Target, the Ig-like domain-containing cytochrome c-type biogenesis protein H from Halobacteriovoraceae: MNIIKLSILSVIMYAAFSVQAESLSGIVNIKGKVPKGTLYIFAKKFGSAMPMPLAVQRIESPKYPVKFMLDESKKMIPSIPFKGPFVIVARISPSGSAMDKTGVEVKTSKPISLGAKDIQLTLIGNQ

Starting design, a 64-residue minibinder: NDDDDFPASGGESPAARRRRRILIRLAVLLMVFLPWRRRGGNDPEIARKFASYFRELLEELAAV

Predicted complex (target, then binder):
């Protein structure tokens, strides 16, 4: 195979990888007694002063453990790039409103890169 | 699990699911905006971004 044919094949394979969507995935579990409610899972930009999340998944009747996947299909605003580093937040809303912070919440402590899998979040309730 | 990606009853149309997802995002955007305003947020650059984000979501909703 001559060098020109090999170079063209490499560019095509590279371009194919470049169009593949990336995601964040993992599970949300509970420990102890948590209030019932809607589960929100947010991806926020790590270190950003802007409080708006980049992506959101809403699960109205969660059955724990809850598997989640955040990708471009779950973006808040289409024109904003879905790029890390991220903080992943899980929050239970007893009223169903994302404004309701009366439930429980957990966040990742270290910055999360796009493509991270097996992200583990545990919502810790009271006795 | 009942979530945005899986209809609870299995009868939701694709258009209805898309509309519901946009409405959820609008609600979340409002929930970011209102506390920002309540804490005294008035930076014109940030306010224009919020207006642009609301416009973008409303246009997406109109296109369903």
């Amino acid at each position: 195979m001559n060098i020109i044919k090999l170079s063209i094949l490499s560019v095509i394979m590279y371009a194919a990888f470049s169009v593949q969507a990336e995601s964040l995935s993992g599970i949300v579990n509970i420990k102890g007694k948590v209030p019932k409610g809607t589960l929100y899972i947010f991806a926020k930009k790590f270190g950003s002063a802007m409080p708006m999340p980049l992506a959101v998944q809403r699960i109205e009747s969660p059955k724990y453990p809850v598997k989640f996947m955040l990708d471009e299909s779950k973006k808040m605003i289409p024109s904003i790039p879905f790029k890390g580093p991220f903080v992943i937040v899980a929050r239970i809303s007893p009223s169903g409103s994302a404004m309701d912070k009366t439930g429980v919440e957990v966040k990742t402590s270290k910055p999360i890169s796009l493509g991270a899998k097996d992200i583990q979040l545990t919502l810790i309730g009271n006795q | 699990n009942d979530d945005d990606d899986f209809p609870a009853s299995g009868g939701e149309s694709p258009a209805a699911r898309r509309r519901r997802r946009i409405l959820i995002r609008l609600a979340v955007l409002l929930m970011v905006f209102l506390p920002w305003r309540r804490r005294g947020g008035n930076d014109p650059e940030i306010a224009r971004k919020f207006a642009s984000y609301f416009r973008e979501l409303l246009e997406e909703l109109a296109a369903v």

The target's site combines strand residues (Tyr40, Phe42, Val56 to Ile59, Arg91) with loops spanning Ala49 to Pro53, Ser73 to Ile80 and Ser97 to Lys101. The binder, our first lead, meets it with an N-terminal loop and two helices. All structures and binding changes here are computed predictions, not observations.

## Position 50

Binder Phe50, in helix 2, rests on target Met50. Is the predicted effect of p.Phe50Met on affinity enhancing, neutral or detrimental?

Neutral. The methionine touches target Met50 and Pro51, so a flexible hydrophobic side chain seems to serve as well as a ring. The starting design remains the current lead.

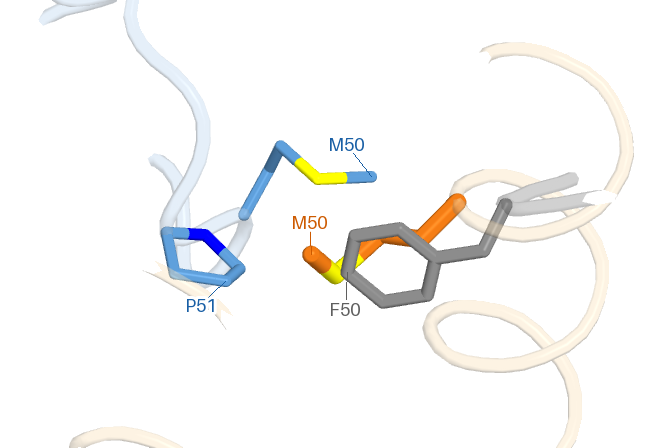
The p.Phe50Met mutation beside target Met50 and Pro51, with the old side chain gray, the new one orange and target residues blue. Throughout, dashed lines are the polar contacts of just the one model drawn; the description keeps to bonds found in a majority of the models.

## Position 53

Binder Tyr53, in helix 2, lies against target Met52, Ile77 and Ile80. Does p.Tyr53Phe enhance predicted binding?

No, it reduces it, and tyrosine stays. Phenylalanine keeps those neighbors and adds target Met50, so the contacts do not explain the cost of losing the hydroxyl.

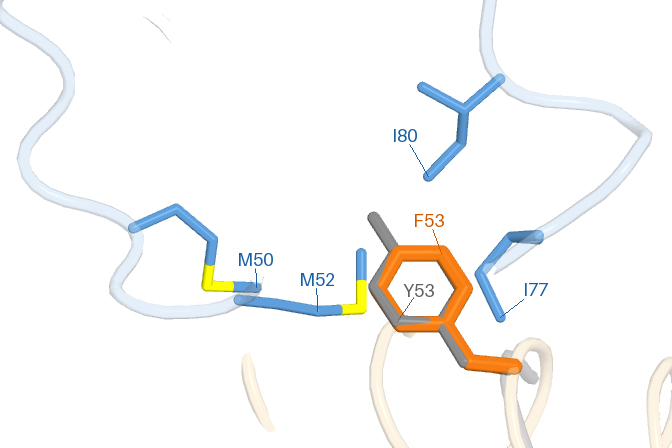
The p.Tyr53Phe mutation with target Met50, Met52, Ile77 and Ile80.

## Positions 1, 29 and 31

The binder's terminal Asn1 touches target Pro62 and Lys63. In helix 1, Leu29 meets target Met52, and Met31 meets target Ser97 to Met99. Is predicted binding lower or higher after p.Asn1Ser, p.Leu29Met and p.Met31Ile together?

Much lower. The variant cannot be placed reliably on the target, and no single mutation can be blamed. All are dropped.

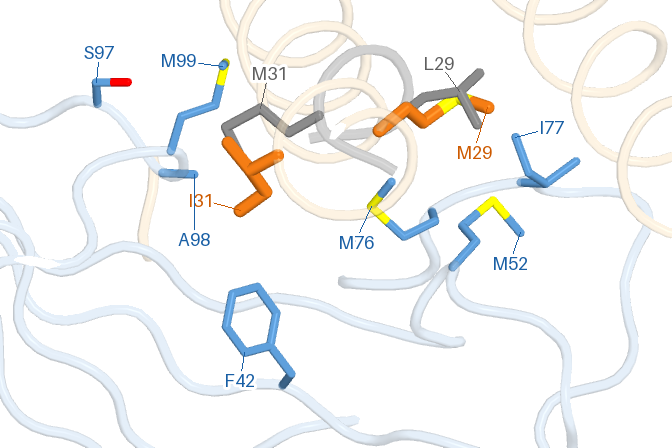
The p.Met31Ile and p.Leu29Met mutations near target Phe42, Met52, Met76 and Ser97 to Met99.

## Position 25

Binder Arg25, in helix 1, lies on target Met76 and hydrogen-bonds to the backbone of Lys75 and Met76. Is p.Arg25Tyr predicted to make a weaker or stronger partner?

Far weaker, it appears. Tyrosine still touches target Met76 but makes neither bond, probably because its rigid ring cannot mimic arginine's long reach and multiple donors. Arginine stays.

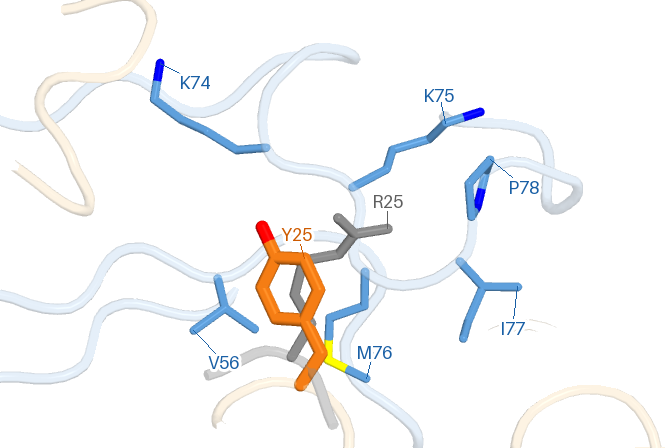
The p.Arg25Tyr mutation beside target Val56 and Lys74 to Pro78.

## Position 57

Binder Leu57, in helix 2, sits against target Ile77. How would you classify the predicted effect of p.Leu57Gln?

Strongly detrimental, with no dependable bound arrangement. A polar amide presumably suits this hydrophobic contact poorly, and leucine is retained.

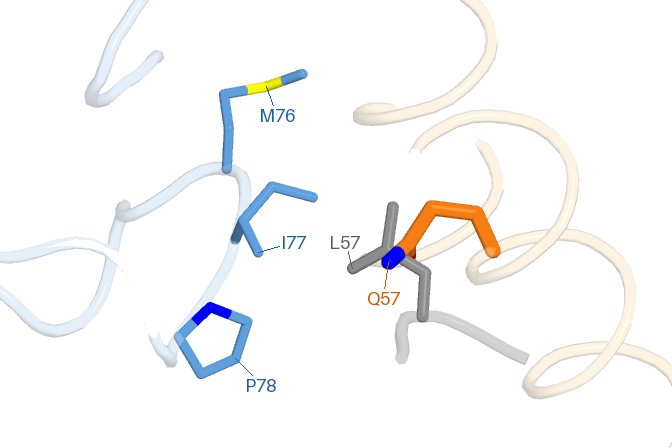
The p.Leu57Gln mutation near target Met76, Ile77 and Pro78.

## Position 31

Binder Met31 covers the target loop at Ser97, Ala98 and Met99. Does p.Met31Asp enhance modelled binding?

Yes. Aspartate touches target Ser97 and Ala98 and hydrogen-bonds to the Ala98 backbone, suggesting that this loop welcomes an acceptor. This variant becomes the current lead.

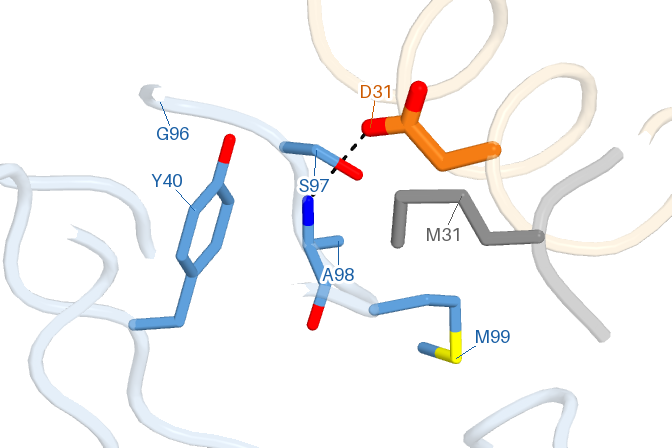
The p.Met31Asp mutation with target Tyr40 and Gly96 to Met99.

## Positions 2, 21 and 24

In the current lead, loop residue Asp2 lies against the like-charged target Glu60. In helix 1, Arg21 hydrogen-bonds to target Ser73 near Lys74, and Ile24 leans on target Arg58. Is predicted binding lower or higher after p.Asp2Leu, p.Arg21Lys and p.Ile24Lys?

Lower, so none is kept. The binder shifts: Leu2 only grazes target Ile59, Lys21 grazes target Ser73, and Lys24 finds no lasting partner. Lysine may be unwelcome near target Arg58, but this variant cannot isolate that.

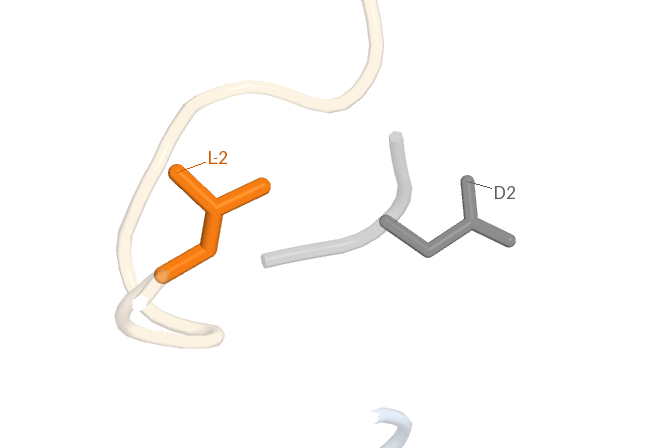
The p.Asp2Leu mutation, with the old binder laid onto the new pose and no target residue near enough to draw.

## Position 32

Binder Val32, in helix 1, contacts target Pro51, Met52 and Met99. Is p.Val32Trp expected to make a weaker or stronger partner?

Much weaker, it appears. Tryptophan trades target Pro51 for Phe42, Pro53 and Ala98, but its bulk probably keeps the helix from seating well. The current lead stands.

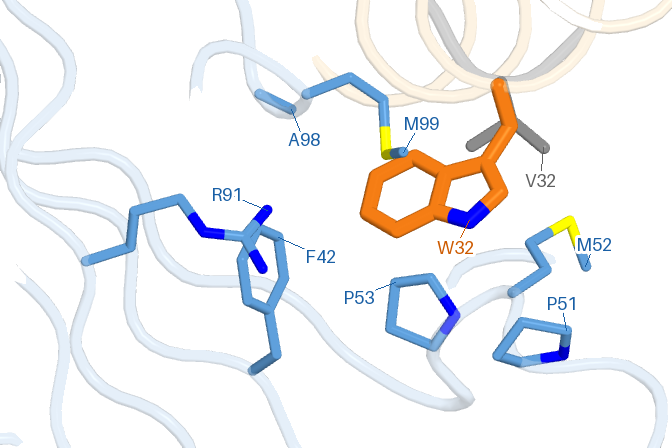
The p.Val32Trp mutation among target Phe42, Pro51 to Pro53, Ala98 and Met99.

## Position 2

Binder Asp2 still neighbors target Glu60. Is p.Asp2Leu alone predicted to be enhancing, neutral or detrimental?

Neutral, and it is not adopted. Leu2 hydrogen-bonds to target Arg58 through its own backbone, and removing the charge clash brings no evident gain. The earlier triple variant's loss therefore probably involves its lysines.

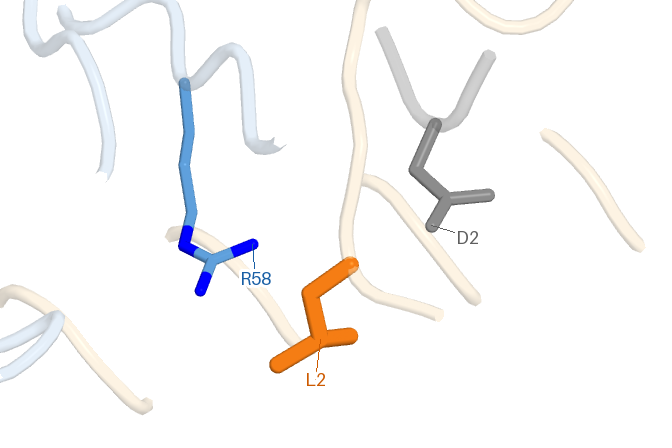
The p.Asp2Leu mutation near target Arg58, with the old binder laid onto the new pose.

## Positions 11, 27 and 31

Binder Gly11, in the loop, and Ala27, in helix 1, have no stable target partners, while Asp31 bonds to the target's Ala98 backbone. Do p.Gly11Asn, p.Ala27Asp and p.Asp31Met together enhance predicted binding?

No, it is essentially unaltered. Asn11 stays free, Asp27 hydrogen-bonds to target Ser97 and the Ala98 backbone, and Met31 spreads over target Phe42, Pro53, Ala98, Met99 and Lys101. One aspartate may be standing in for the other. The current lead is unchanged.

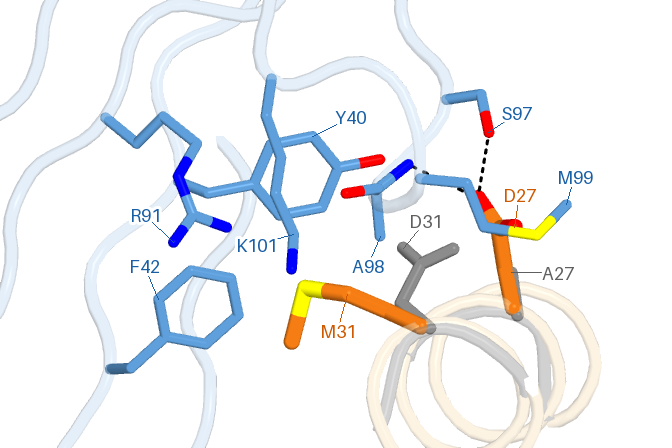
The p.Asp31Met and p.Ala27Asp mutations near target Phe42, Ser97 to Met99 and Lys101, with the old binder laid onto the new pose.

## Position 32 again

Binder Val32 touches target Pro51, Met52 and Met99. Is computed binding lower or higher after p.Val32Ser?

Neither; it is about the same. Serine keeps only target Met52, while binder Val28 and Trp36 pick up target Pro53 and Pro51, perhaps compensating. Valine stays in the current lead.

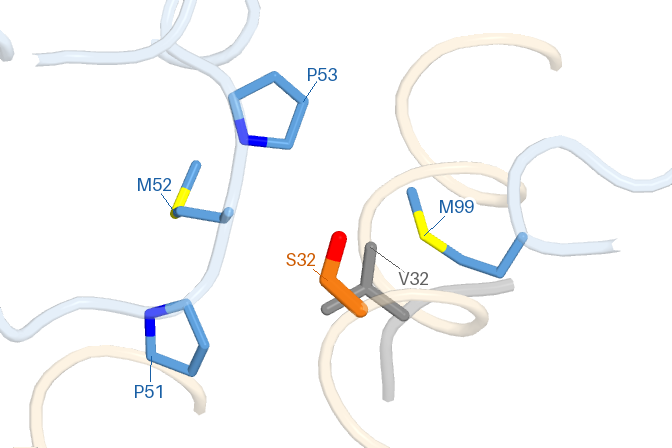
The p.Val32Ser mutation beside target Pro51 to Pro53 and Met99.

## Positions 5, 21 and 27

Binder Asp5, in the loop, forms a salt bridge with target Lys74. Binder Arg21 bonds to target Ser73 close to that same positive charge, and Ala27 is unengaged. Do p.Asp5Ser, p.Arg21Trp and p.Ala27Asp make a weaker or stronger predicted partner?

Stronger, it appears, and this is now the current lead. Ser5 gives up the salt bridge, Trp21 lies across target Val56 and Lys74, and Asp27 bonds to target Ser97 and takes over the Ala98 backbone bond from Asp31. Replacing repulsion with packing and adding hydrogen bonds could both help, but the credit cannot be divided.

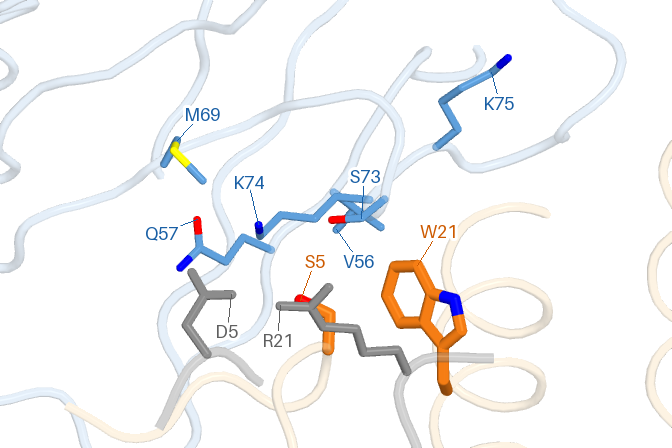
The p.Arg21Trp and p.Asp5Ser mutations near target Val56, Gln57 and Ser73 to Lys75.

## Positions 1, 27 and 29

Binder Asn1 touches target Pro62, Lys63 and Val66, Asp27 bonds to target Ser97 and Ala98, and Leu29 meets target Met52. How would you classify the predicted effect of p.Asn1Gln, p.Asp27Leu and p.Leu29Lys?

Strongly detrimental, and all are discarded. Gln1 and Lys29 keep their predecessors' partners, but Leu27 disengages, and binder Asp31 loses a salt bridge to target Lys101. The missing polar bonds are plausible causes, as is a charge against target Met52.

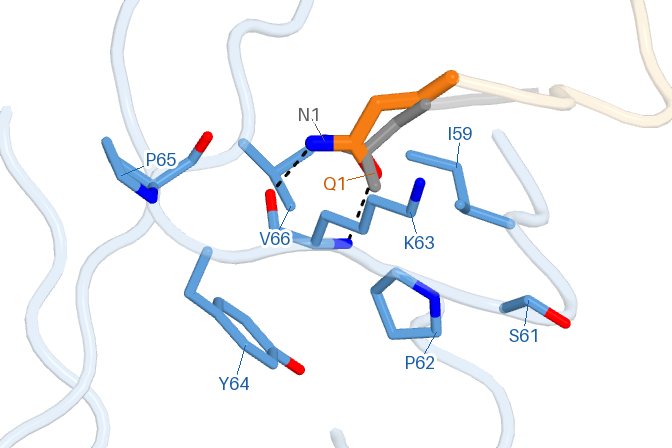
The p.Asn1Gln mutation beside target Ile59 and Ser61 to Val66.

## Position 49

Binder Lys49, in helix 2, just brushes target Met50. Does p.Lys49Arg enhance predicted binding?

No, it hardly changes. Arginine rests more fully on target Met50, but this contact seems peripheral. Lysine stays.

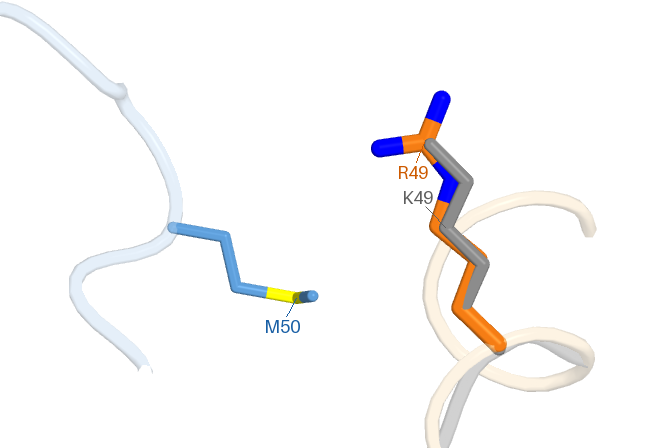
The p.Lys49Arg mutation with target Met50.

## Position 32 in a new background

In the current lead, binder Val32 contacts target Pro51 and Met52. Is predicted binding lower or higher after p.Val32Ser here?

Higher, making this the current lead. Serine keeps both partners, and binder Trp36 gains target Pro51. A small residue may let the helix settle in this background, though Trp36 made the same gain in the neutral variant, so the contacts do not fully explain the difference.

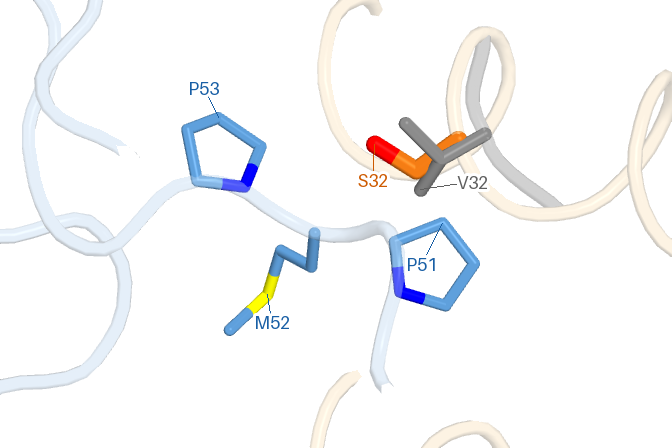
The p.Val32Ser mutation with target Pro51, Met52 and Pro53.

## Position 28

Binder Val28, in helix 1, nestles among target Phe42, Pro53, Met76 and Ala98. Is p.Val28Trp expected to make a weaker or stronger partner?

Far weaker, it appears. Tryptophan adds target Tyr40 and Val56, but binder Trp21 loses target Lys74 and Asp27 loses target Ser97. The ring probably overfills the pocket and pries its neighbors away, so valine stays.

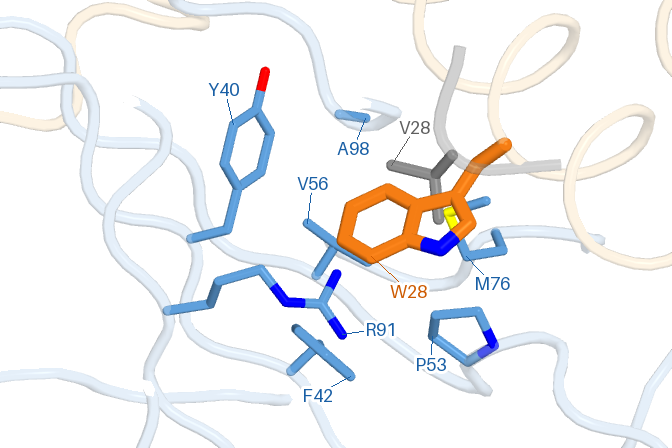
The p.Val28Trp mutation among target Tyr40, Phe42, Pro53, Val56, Met76 and Ala98.

## What the predictions favor

The best design carries p.Asp5Ser, p.Arg21Trp, p.Ala27Asp, p.Met31Asp and p.Val32Ser: NDDDSFPASGGESPAARRRRWILIRLDVLLDSFLPWRRRGGNDPEIARKFASYFRELLEELAAV

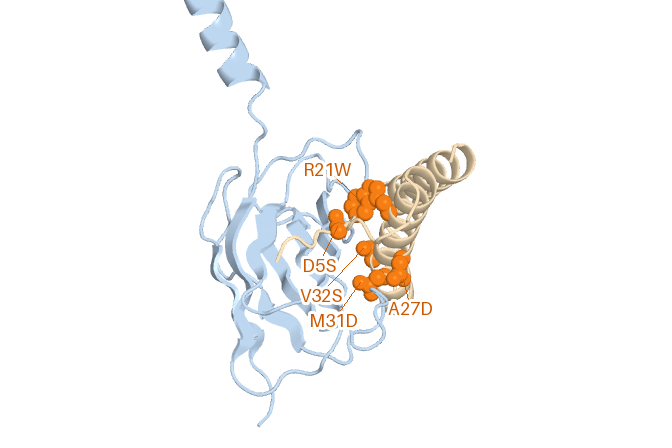
The final complex, with the target pale blue, the binder pale orange and side chains that differ from the start as orange spheres.

Its interface is modelled with confidence, and it is predicted to bind far better than the start.

On binder helix 1, the predictions favor compact side chains at 28 and 32, facing the target's Phe42 and Pro51 to Pro53, and Arg25 to bond with the target's Met76 backbone. They also favor a pair of acids: binder Asp27 bonds to target Ser97 and Ala98, while Asp31 forms salt bridges with target Arg91 and Lys101. Binder Trp21, Ile24 and Leu29 supply packing against target Val56 and Lys74, Arg58, and Met52 respectively, although none was varied alone.

On helix 2, they favor Tyr53 and hydrophobic Leu57 against the target's Ile77 region, while binder positions 49 and 50 tolerate similar residues. They argue against tryptophan at binder 28 or 32, tyrosine at 25, phenylalanine at 53 and glutamine at 57. On this target, touching more residues does not by itself improve predicted binding.